# Side-chain edits in a minibinder against the Replication factor C subunit 1 BRCT domain

The starting design is a helical, 93-residue minibinder that rests its first and third helices on the BRCT domain of Drosophila melanogaster Replication factor C subunit 1.

Target sequence: GSPDCLSGLTFVVTGVLESMEREEAESVIKEYGGKVMTVVGKKLKYLVVGEEAGPKKLAVAEELNIPILSEDGLFDLIREKSGIAKQVKEE

Starting design: SRRRRIRRRLRRAARRVRRLARTLMRMLLSGRASKAAMLRVAAELERAIDEFARIVEEGEGVLDEEEQRQAERQARLFRKFFRSNRQRVLNSN

The two are predicted to dock like this:
């Protein structure tokens, strides 16, 4: 992917991810130019959610209409922003 | 103790799974890895996950209930990661 493809985007990671420790996921985000935050607020662009994510963080994200990504969603976002992902076809 | 040995083996096996998962992830995100190379890493990843799962099974009755539940969850999550990314490899050019 492009090394700055997440530039201008802010993320919080919460819960247990599939393959990565939270710190590893944060490192991936930073590697591609994204910014990691610790608090869910109106400046947040994405909440990355694993299993057993904090209920308060989920509630705030819902209230503020912040998009939620799974670990797969984060990878697909990076691929899309980098122009690597194939065009998704409708059924 | 047997409990301590199983914990060490789980940590070691998990580190191997995560290392291979990171390798496959970087290959997919680079866009420059061959499909054959990615399939070889995916095969190694699958074997590493199977080994982790075998050690989780050995922990039954040895690890406390919370440790066992967490290990079983981790095995399930590793397999979910593998299935998704194997599909990404198969769909790559």
């Amino acid at each position: 992917g492009s090394p700055d493809c997440l530039s201008g985007l802010t993320f919080v990671v919460t819960g247990v991810l599939e393959s990565m420790e939270r710190e590893e996921a944060e490192s991936v985000i930073k590697e591609y130019g994204g910014k990691v935050m610790t608090v869910v607020g109106k400046k947040l662009k994405y909440l990355v959610v694993g299993e057993e994510a904090g209920p308060k963080k989920l509630a705030v994200a819902e209230e503020l209409n912040i998009p939620i990504l799974s670990e797969d969603g984060l990878f697909d976002l990076i691929r899309e922003k980098s122009g690597i992902a194939k065009q998704v076809k409708e059924e | 103790s047997r409990r301590r040995r199983i914990r060490r083996r789980l940590r070691r096996a998990a580190r191997r799974v995560r290392r291979l998962a990171r390798t496959l992830m970087r290959m997919l995100l680079s866009g420059r890895a061959s499909k054959a190379a990615m399939l070889r890493v995916a095969a190694e990843l699958e074997r590493a996950i199977d080994e982790f799962a075998r050690i989780v099974e050995e922990g039954e009755g040895v690890l406390d209930e919370e440790e066992q539940r967490q290990a079983e969850r981790q095995a399930r999550l590793f397999r979910k990661f593998f299935r998704s990314n194997r599909q990404r490899v198969l769909n790559s050019n």

On binder helix 1, M25 and L29 meet a largely hydrophobic patch around target F75, while R18 and R26 form salt bridges with target E21 and E31. On helix 3, R73, R76 and K80 pair with target E52, E51 and E18, respectively. Binder L77, F78 and F81 lie along the target loop carrying E18 and S19, and binder S84 and R88 reach target D72.

All structures and outcomes here are computed predictions, and real binding may differ. Each candidate is made from, and compared with, the working design, meaning the best one so far.

## R to H at position 73 and N to Y at position 91

The first candidate carries R to H at position 73 and N to Y at position 91: predicted binding worsens greatly. On helix 3, R73 lies against target V16 and pairs with target E52, whereas N91 has no lasting contact. The candidate cannot be placed reliably. A shorter, mostly neutral histidine probably cannot replace the arginine, but the two edits are not separated.

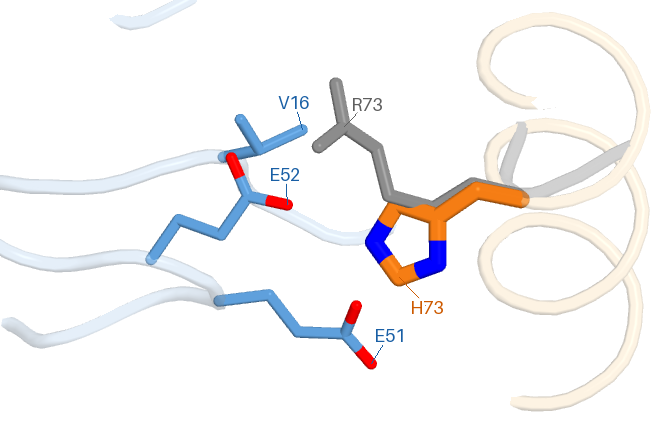
R to H at position 73, overlaid on the earlier pose near target V16, E51 and E52, with the old side chain gray, the new one orange and target residues blue. The close-ups each come from a single predicted structure, whose polar contacts are dashed; the text counts only contacts that most of the models share.

## L to D at position 77

Edited by L to D at position 77, the binder is expected to bind far less strongly. L77, on helix 3, rests against target E18 and E51, and with aspartate no dependable binding mode emerges. The likely cause is that a negative charge replaces a nonpolar surface between acidic side chains.

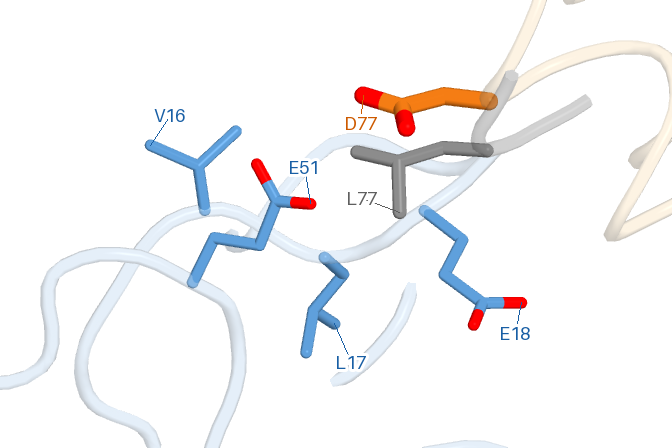
L to D at position 77, with target V16, L17, E18 and E51.

## K to Y at position 80

For this binder, K to Y at position 80 severely hinders modelled binding. K80, on helix 3, lies along target E18 and forms a salt bridge with it. The candidate's placement is uncertain, plausibly because tyrosine offers bulk without a complementary charge.

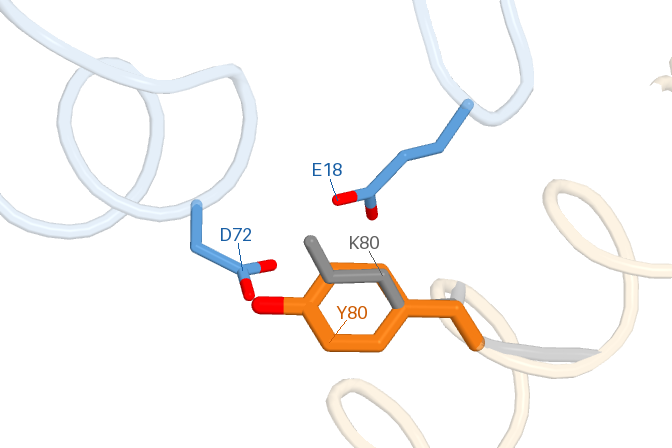
K to Y at position 80, overlaid on the earlier pose beside target E18 and D72.

## M to G at position 25 and S to M at position 30

Due to M to G at position 25 and S to M at position 30, the predicted interaction is badly undermined. On helix 1, M25 leans on target F75, while S30 only grazes target G1 and I84. No convincing complex results. Glycine removes a packing side chain and tends to destabilize helices, although the larger residue at position 30 may also contribute.

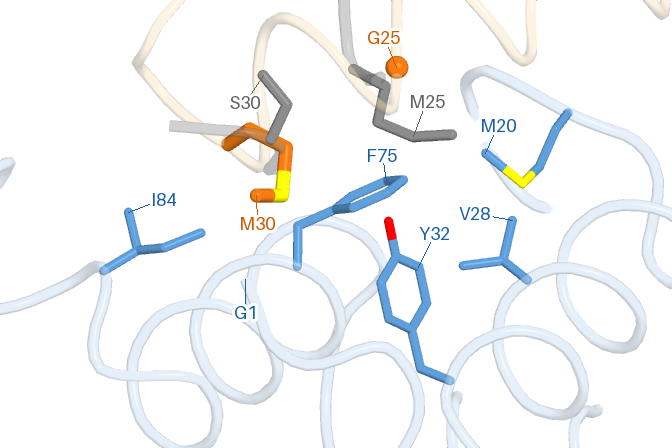
M to G at position 25 and S to M at position 30, with target G1, Y32, F75 and I84.

## D to E at position 64 and R to L at position 73

The candidate with D to E at position 64 and R to L at position 73 is about level with the working design in predicted binding. Loop position 64 holds no stable contact in either form. L73 packs against target E51, replacing the arginine's contacts with target V16 and E52. Binder R69 takes over E52 and binder L77 reaches V16, while binder R76 loses its salt bridge. The starting design is retained.

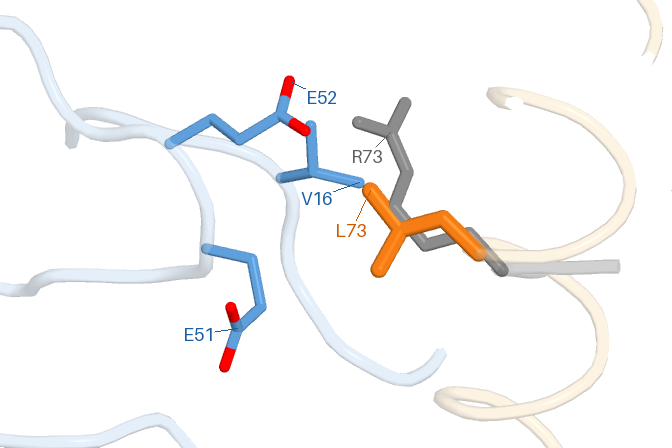
R to L at position 73, with target V16, E51 and E52.

## E to R at position 51 and N to E at position 91

Here the binder edits are E to R at position 51 and N to E at position 91: computed binding improves. Neither position 51, on helix 2, nor position 91, on helix 3, steadily touches the target before or after. The contacts therefore do not explain the gain, and neither edit can be credited alone. Both enter the working design.

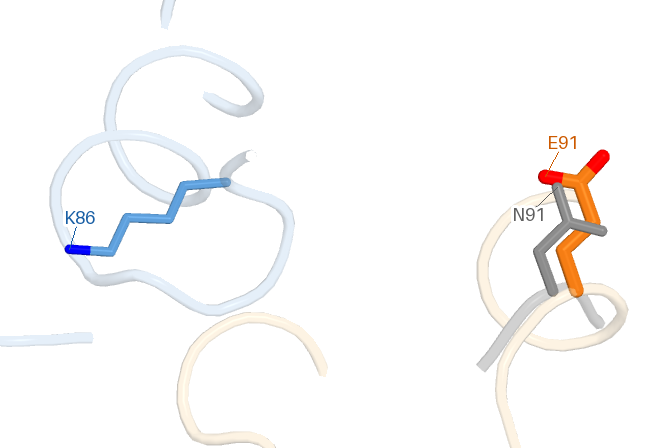
N to E at position 91, with target K86.

## K to F at position 80

If the binder is edited by K to F at position 80, it is predicted to bind much less strongly. Phenylalanine cannot reproduce the lysine's salt bridge with target E18, and the candidate finds no well-defined seat. Its resemblance to the tyrosine result suggests that this site needs positive charge, a flexible chain or both.

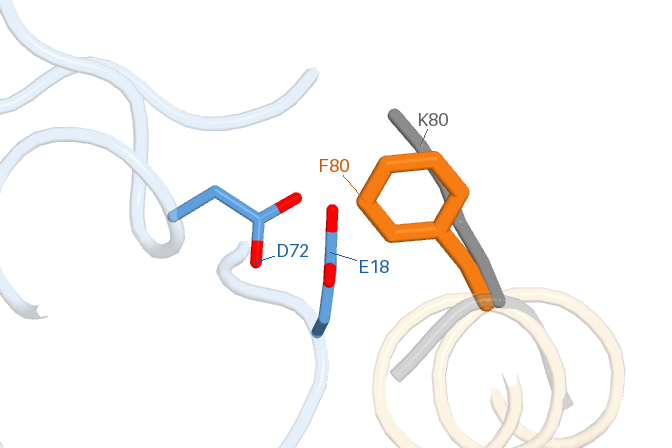
K to F at position 80, overlaid on the earlier pose beside target E18 and D72.

## L to F at position 28 and R to M at position 76

Together, L to F at position 28 and R to M at position 76 hinder predicted binding. On helix 1, F28 keeps the leucine's contact with target F75 and adds packing and a backbone hydrogen bond with target R79. On helix 3, M76 gives up the salt bridge to target E51.

The binder also shifts. Its R22 and F81 reach target S27 and M20, but R18 stops packing against target E21, and R73 leaves target V16 and E52. These losses appear to outweigh the new contacts, though either edit could be responsible.

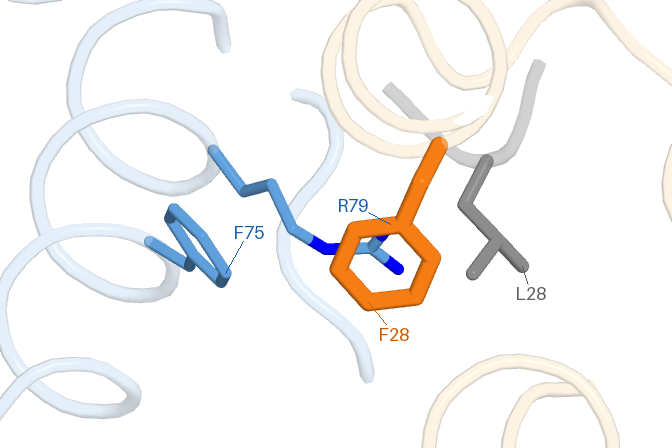
L to F at position 28, with target F75 and R79.

## V to T at position 17

After V to T at position 17, the modelled interaction is essentially undisturbed. Neither residue at this helix 1 position makes a persistent target contact, and their similar branched shapes may make the exchange easy to accommodate. The working design keeps valine.

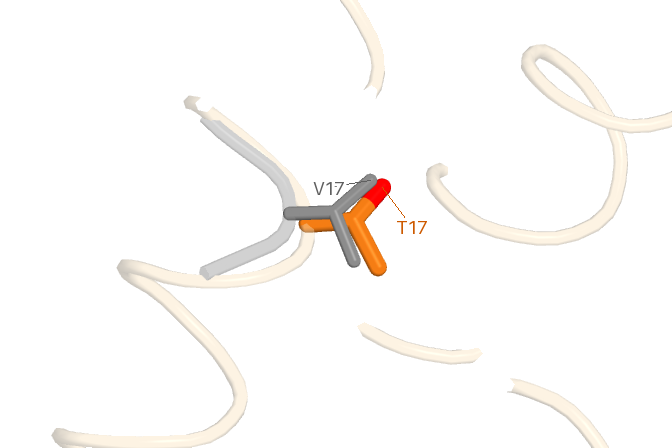
V to T at position 17, with no target residue close enough to draw.

## R to E at position 76

The candidate with R to E at position 76 is predicted to be a far weaker binder than the working design. R76 pairs with target E51, and reversing its charge leaves no reliable docking arrangement. Repulsion between the glutamates is a reasonable explanation, beyond the simple loss of a salt bridge.

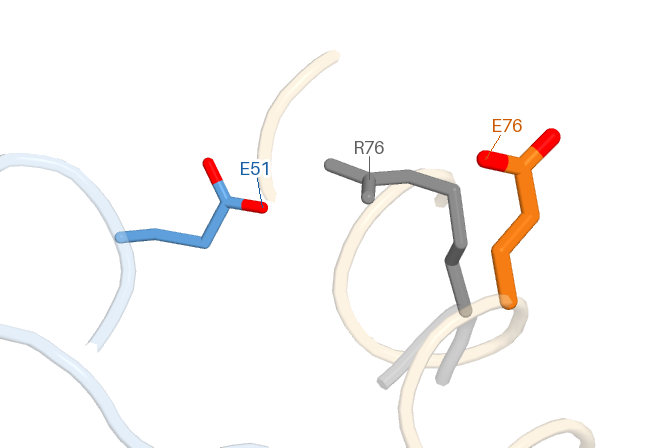
R to E at position 76, with target E51.

## R to N at position 22 and L to N at position 29

This candidate combines R to N at position 22 with L to N at position 29: expected binding worsens sharply. On helix 1, R22 hydrogen-bonds to target S19 and touches target M20. L29 nestles among target Y32, F75, I78 and R79, with a hydrogen bond between its backbone and that of target G1. The edited complex is poorly defined. Small, polar asparagine seems ill suited to the hydrophobic patch and lacks arginine's reach, so both edits may matter.

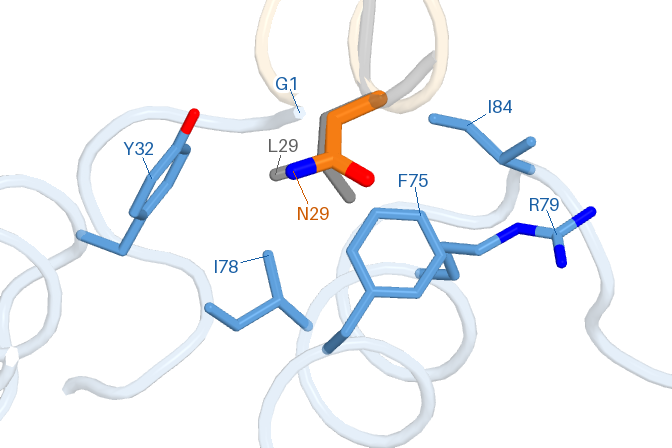
L to N at position 29, overlaid on the earlier pose among target Y32, F75, I78 and R79.

## R to Y at position 73

With R to Y at position 73, the binder is expected to hold the target far less strongly. The arginine contacts target V16 and E52, while the tyrosine candidate has no trustworthy placement. Lost charge alone is an unlikely cause, since the earlier candidate containing L73 holds level. A rigid ring may fit poorly here, which would also agree with the histidine result.

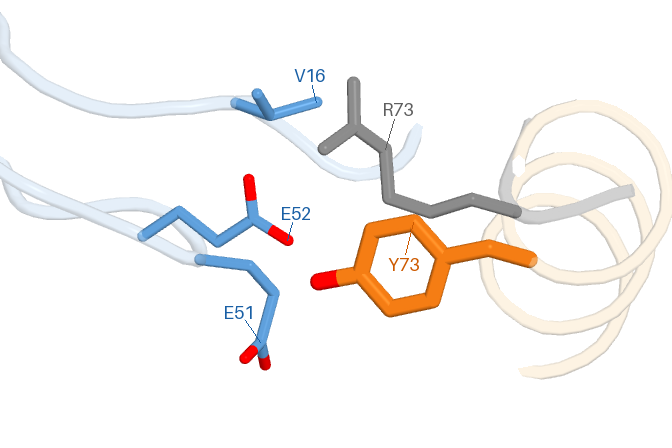
R to Y at position 73, with target V16, E51 and E52.

## R to L at position 73

For this binder, R to L at position 73 helps predicted binding. Leucine retains the packing against target V16 and adds target E51. The salt bridge to target E52 passes to binder R69, and binder L77 extends its packing to V16, although binder R76 no longer pairs with target E51. A compact aliphatic side chain apparently suits this spot while a neighbouring arginine supplies the charge. The edit joins the working design.

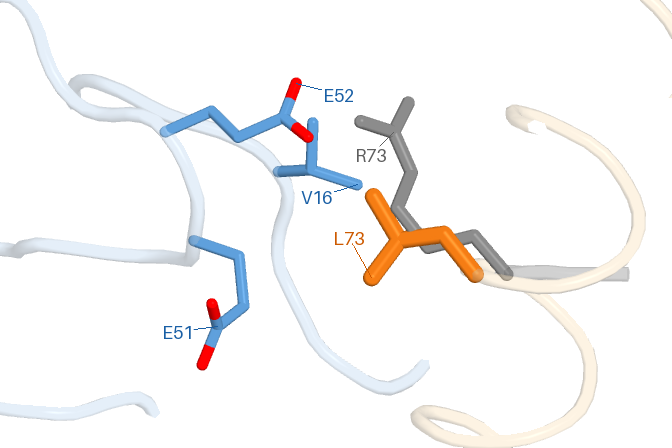
R to L at position 73, with target V16, E51 and E52.

## A to R at position 21 and R to L at position 26

Due to A to R at position 21 and R to L at position 26, the computed interaction is heavily undermined. On helix 1, A21 just brushes target S19, and R26 pairs with target E31. The candidate cannot be positioned with confidence. Leucine cannot form that salt bridge, and arginine may crowd the target loop, but their separate effects are unknown.

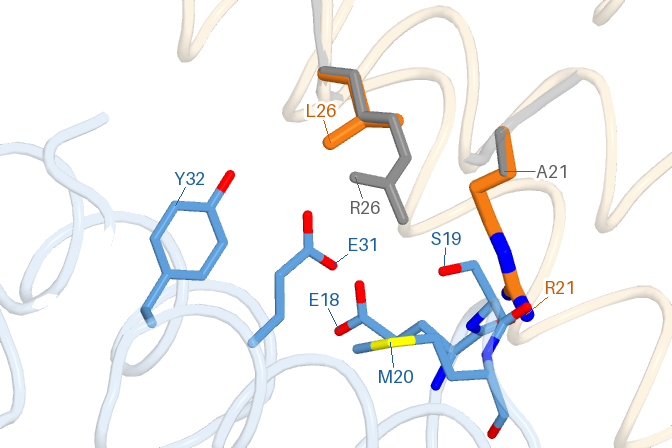
A to R at position 21 and R to L at position 26, overlaid on the earlier pose near target S19, M20, E31 and Y32.

## Q to K at position 70

The candidate with Q to K at position 70 is scarcely different from the working design in predicted binding. Neither side chain on helix 3 consistently engages the target, despite the nearby target E52. Extra positive charge seems to add little without a steady partner, and the edit is not kept.

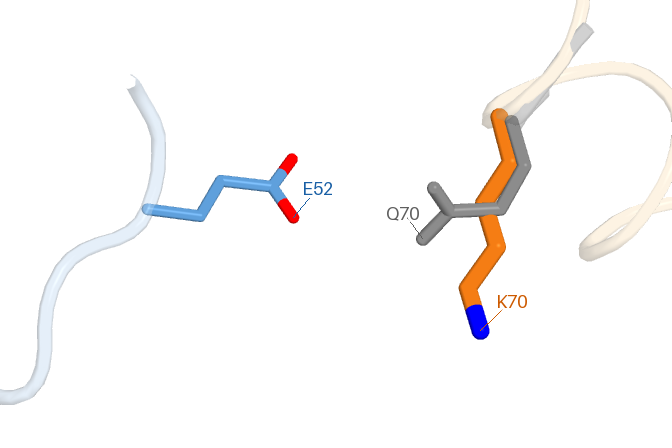
Q to K at position 70, with target E52.

## D to E at position 64

Here D to E at position 64 is made alone: modelled binding worsens. This loop residue has no lasting target contact either way, and new packing of binder R22 against target S19 does not explain the decline. The edit may have masked the benefit of L73 when the two came together, although that candidate also differs at positions 51 and 91.

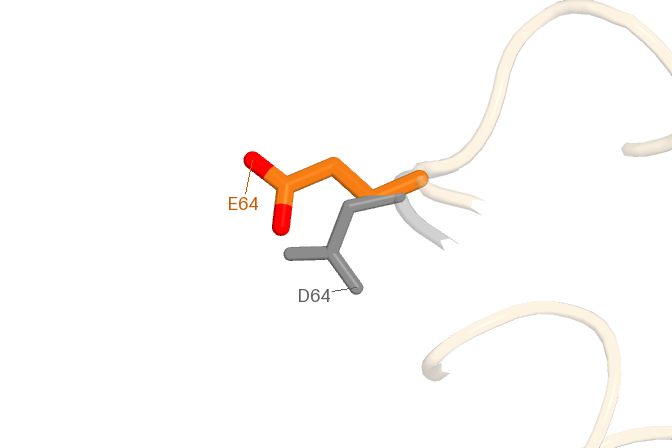
D to E at position 64, with no target residue near enough to show.

## R to Y at position 18 and L to Q at position 77

Edited by R to Y at position 18 and L to Q at position 77, the binder is predicted to bind far more weakly. In the working design, R18 lies against target S19 and E21 and forms salt bridges with target E21 and E24. L77 covers target V16, E18 and E51. No credible complex emerges, perhaps because helix 1 loses a charged anchor while helix 3 loses nonpolar packing.

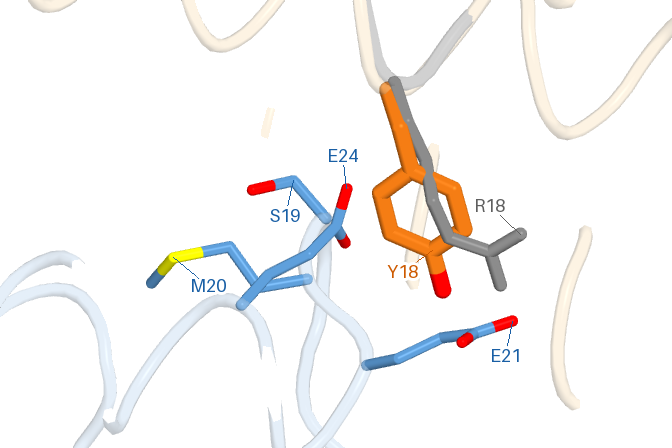
R to Y at position 18, overlaid on the earlier pose near target S19, M20, E21 and E24.

## R to K at position 18 and A to R at position 21

In combination, R to K at position 18 and A to R at position 21 greatly hinder expected binding. K18 retains only the salt bridge to target E21, while R21 trades alanine's faint touch on target S19 for a salt bridge to target E24.

The binder moves, gaining contacts with target M20, S27 and E31. However, binder L28, L29 and R69 lose target F75, R79 and E52, respectively. Both candidates containing R21 fare very poorly, which hints that this position should stay small, though neither isolates it.

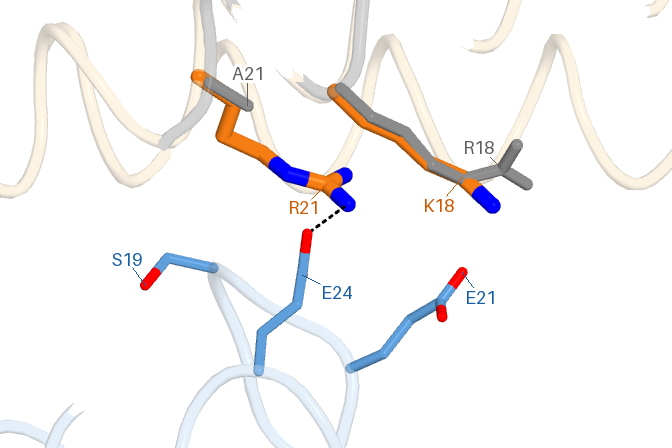
R to K at position 18 and A to R at position 21, with the old binder overlaid on the new pose near target S19, E21 and E24.

## R to L at position 69

Due to R to L at position 69, the predicted interaction is severely undermined. R69, on helix 3, forms a salt bridge with target E52, whereas L69 makes no sustained contact. With leucine already at position 73, the binder probably depends on R69 to meet that charge.

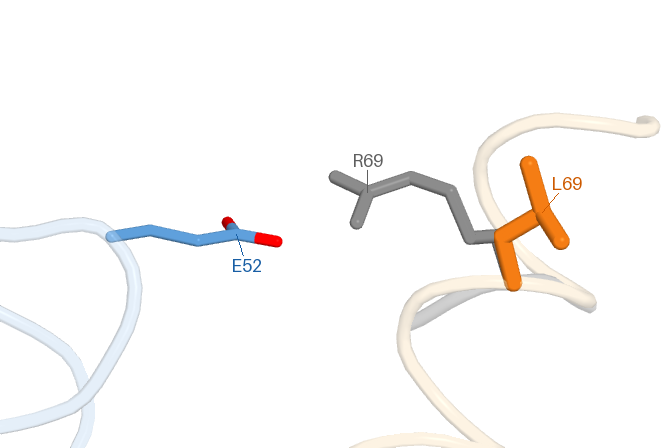
R to L at position 69, with target E52.

## The resulting design and the target's preferences

The best design carries E to R at position 51, R to L at position 73 and N to E at position 91. It is predicted to bind far better than the starting design, and its interface is modelled with confidence.

Final design: SRRRRIRRRLRRAARRVRRLARTLMRMLLSGRASKAAMLRVAAELERAIDRFARIVEEGEGVLDEEEQRQAELQARLFRKFFRSNRQRVLESN

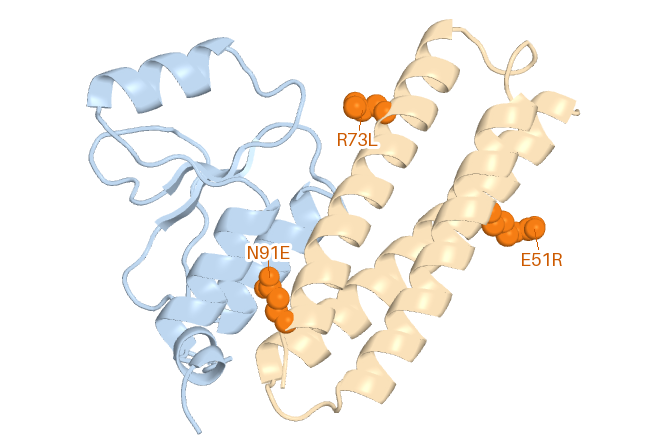
The whole final complex, with the target pale blue, the binder pale orange and side chains that differ from the start as orange spheres.

The predictions favor positive side chains placed directly against the target's acidic residues. The clearest cases are binder K80 at target E18 and, alongside L73, binder R69 at target E52. Paired edits also support binder R18 at target E21 and E24, and R26 at target E31.

They also favor aliphatic packing, with leucines at binder positions 73 and 77 over target V16 and E51. Binder M25, L28 and L29 cover the patch around target F75, though their value is inferred only from paired edits. Binder Q74, F78 and F81 at target E18 and S19, and binder S84 and R88 around target D72, complete the interface but remain untested.

The predictions disfavor acidic residues at binder positions 76 and 77, aromatic rings at 73 and 80, leucine at 69 and, for unexplained reasons, glutamate at 64. Less certainly, they argue against bulk at position 21 and against small or polar replacements at 25 and 29.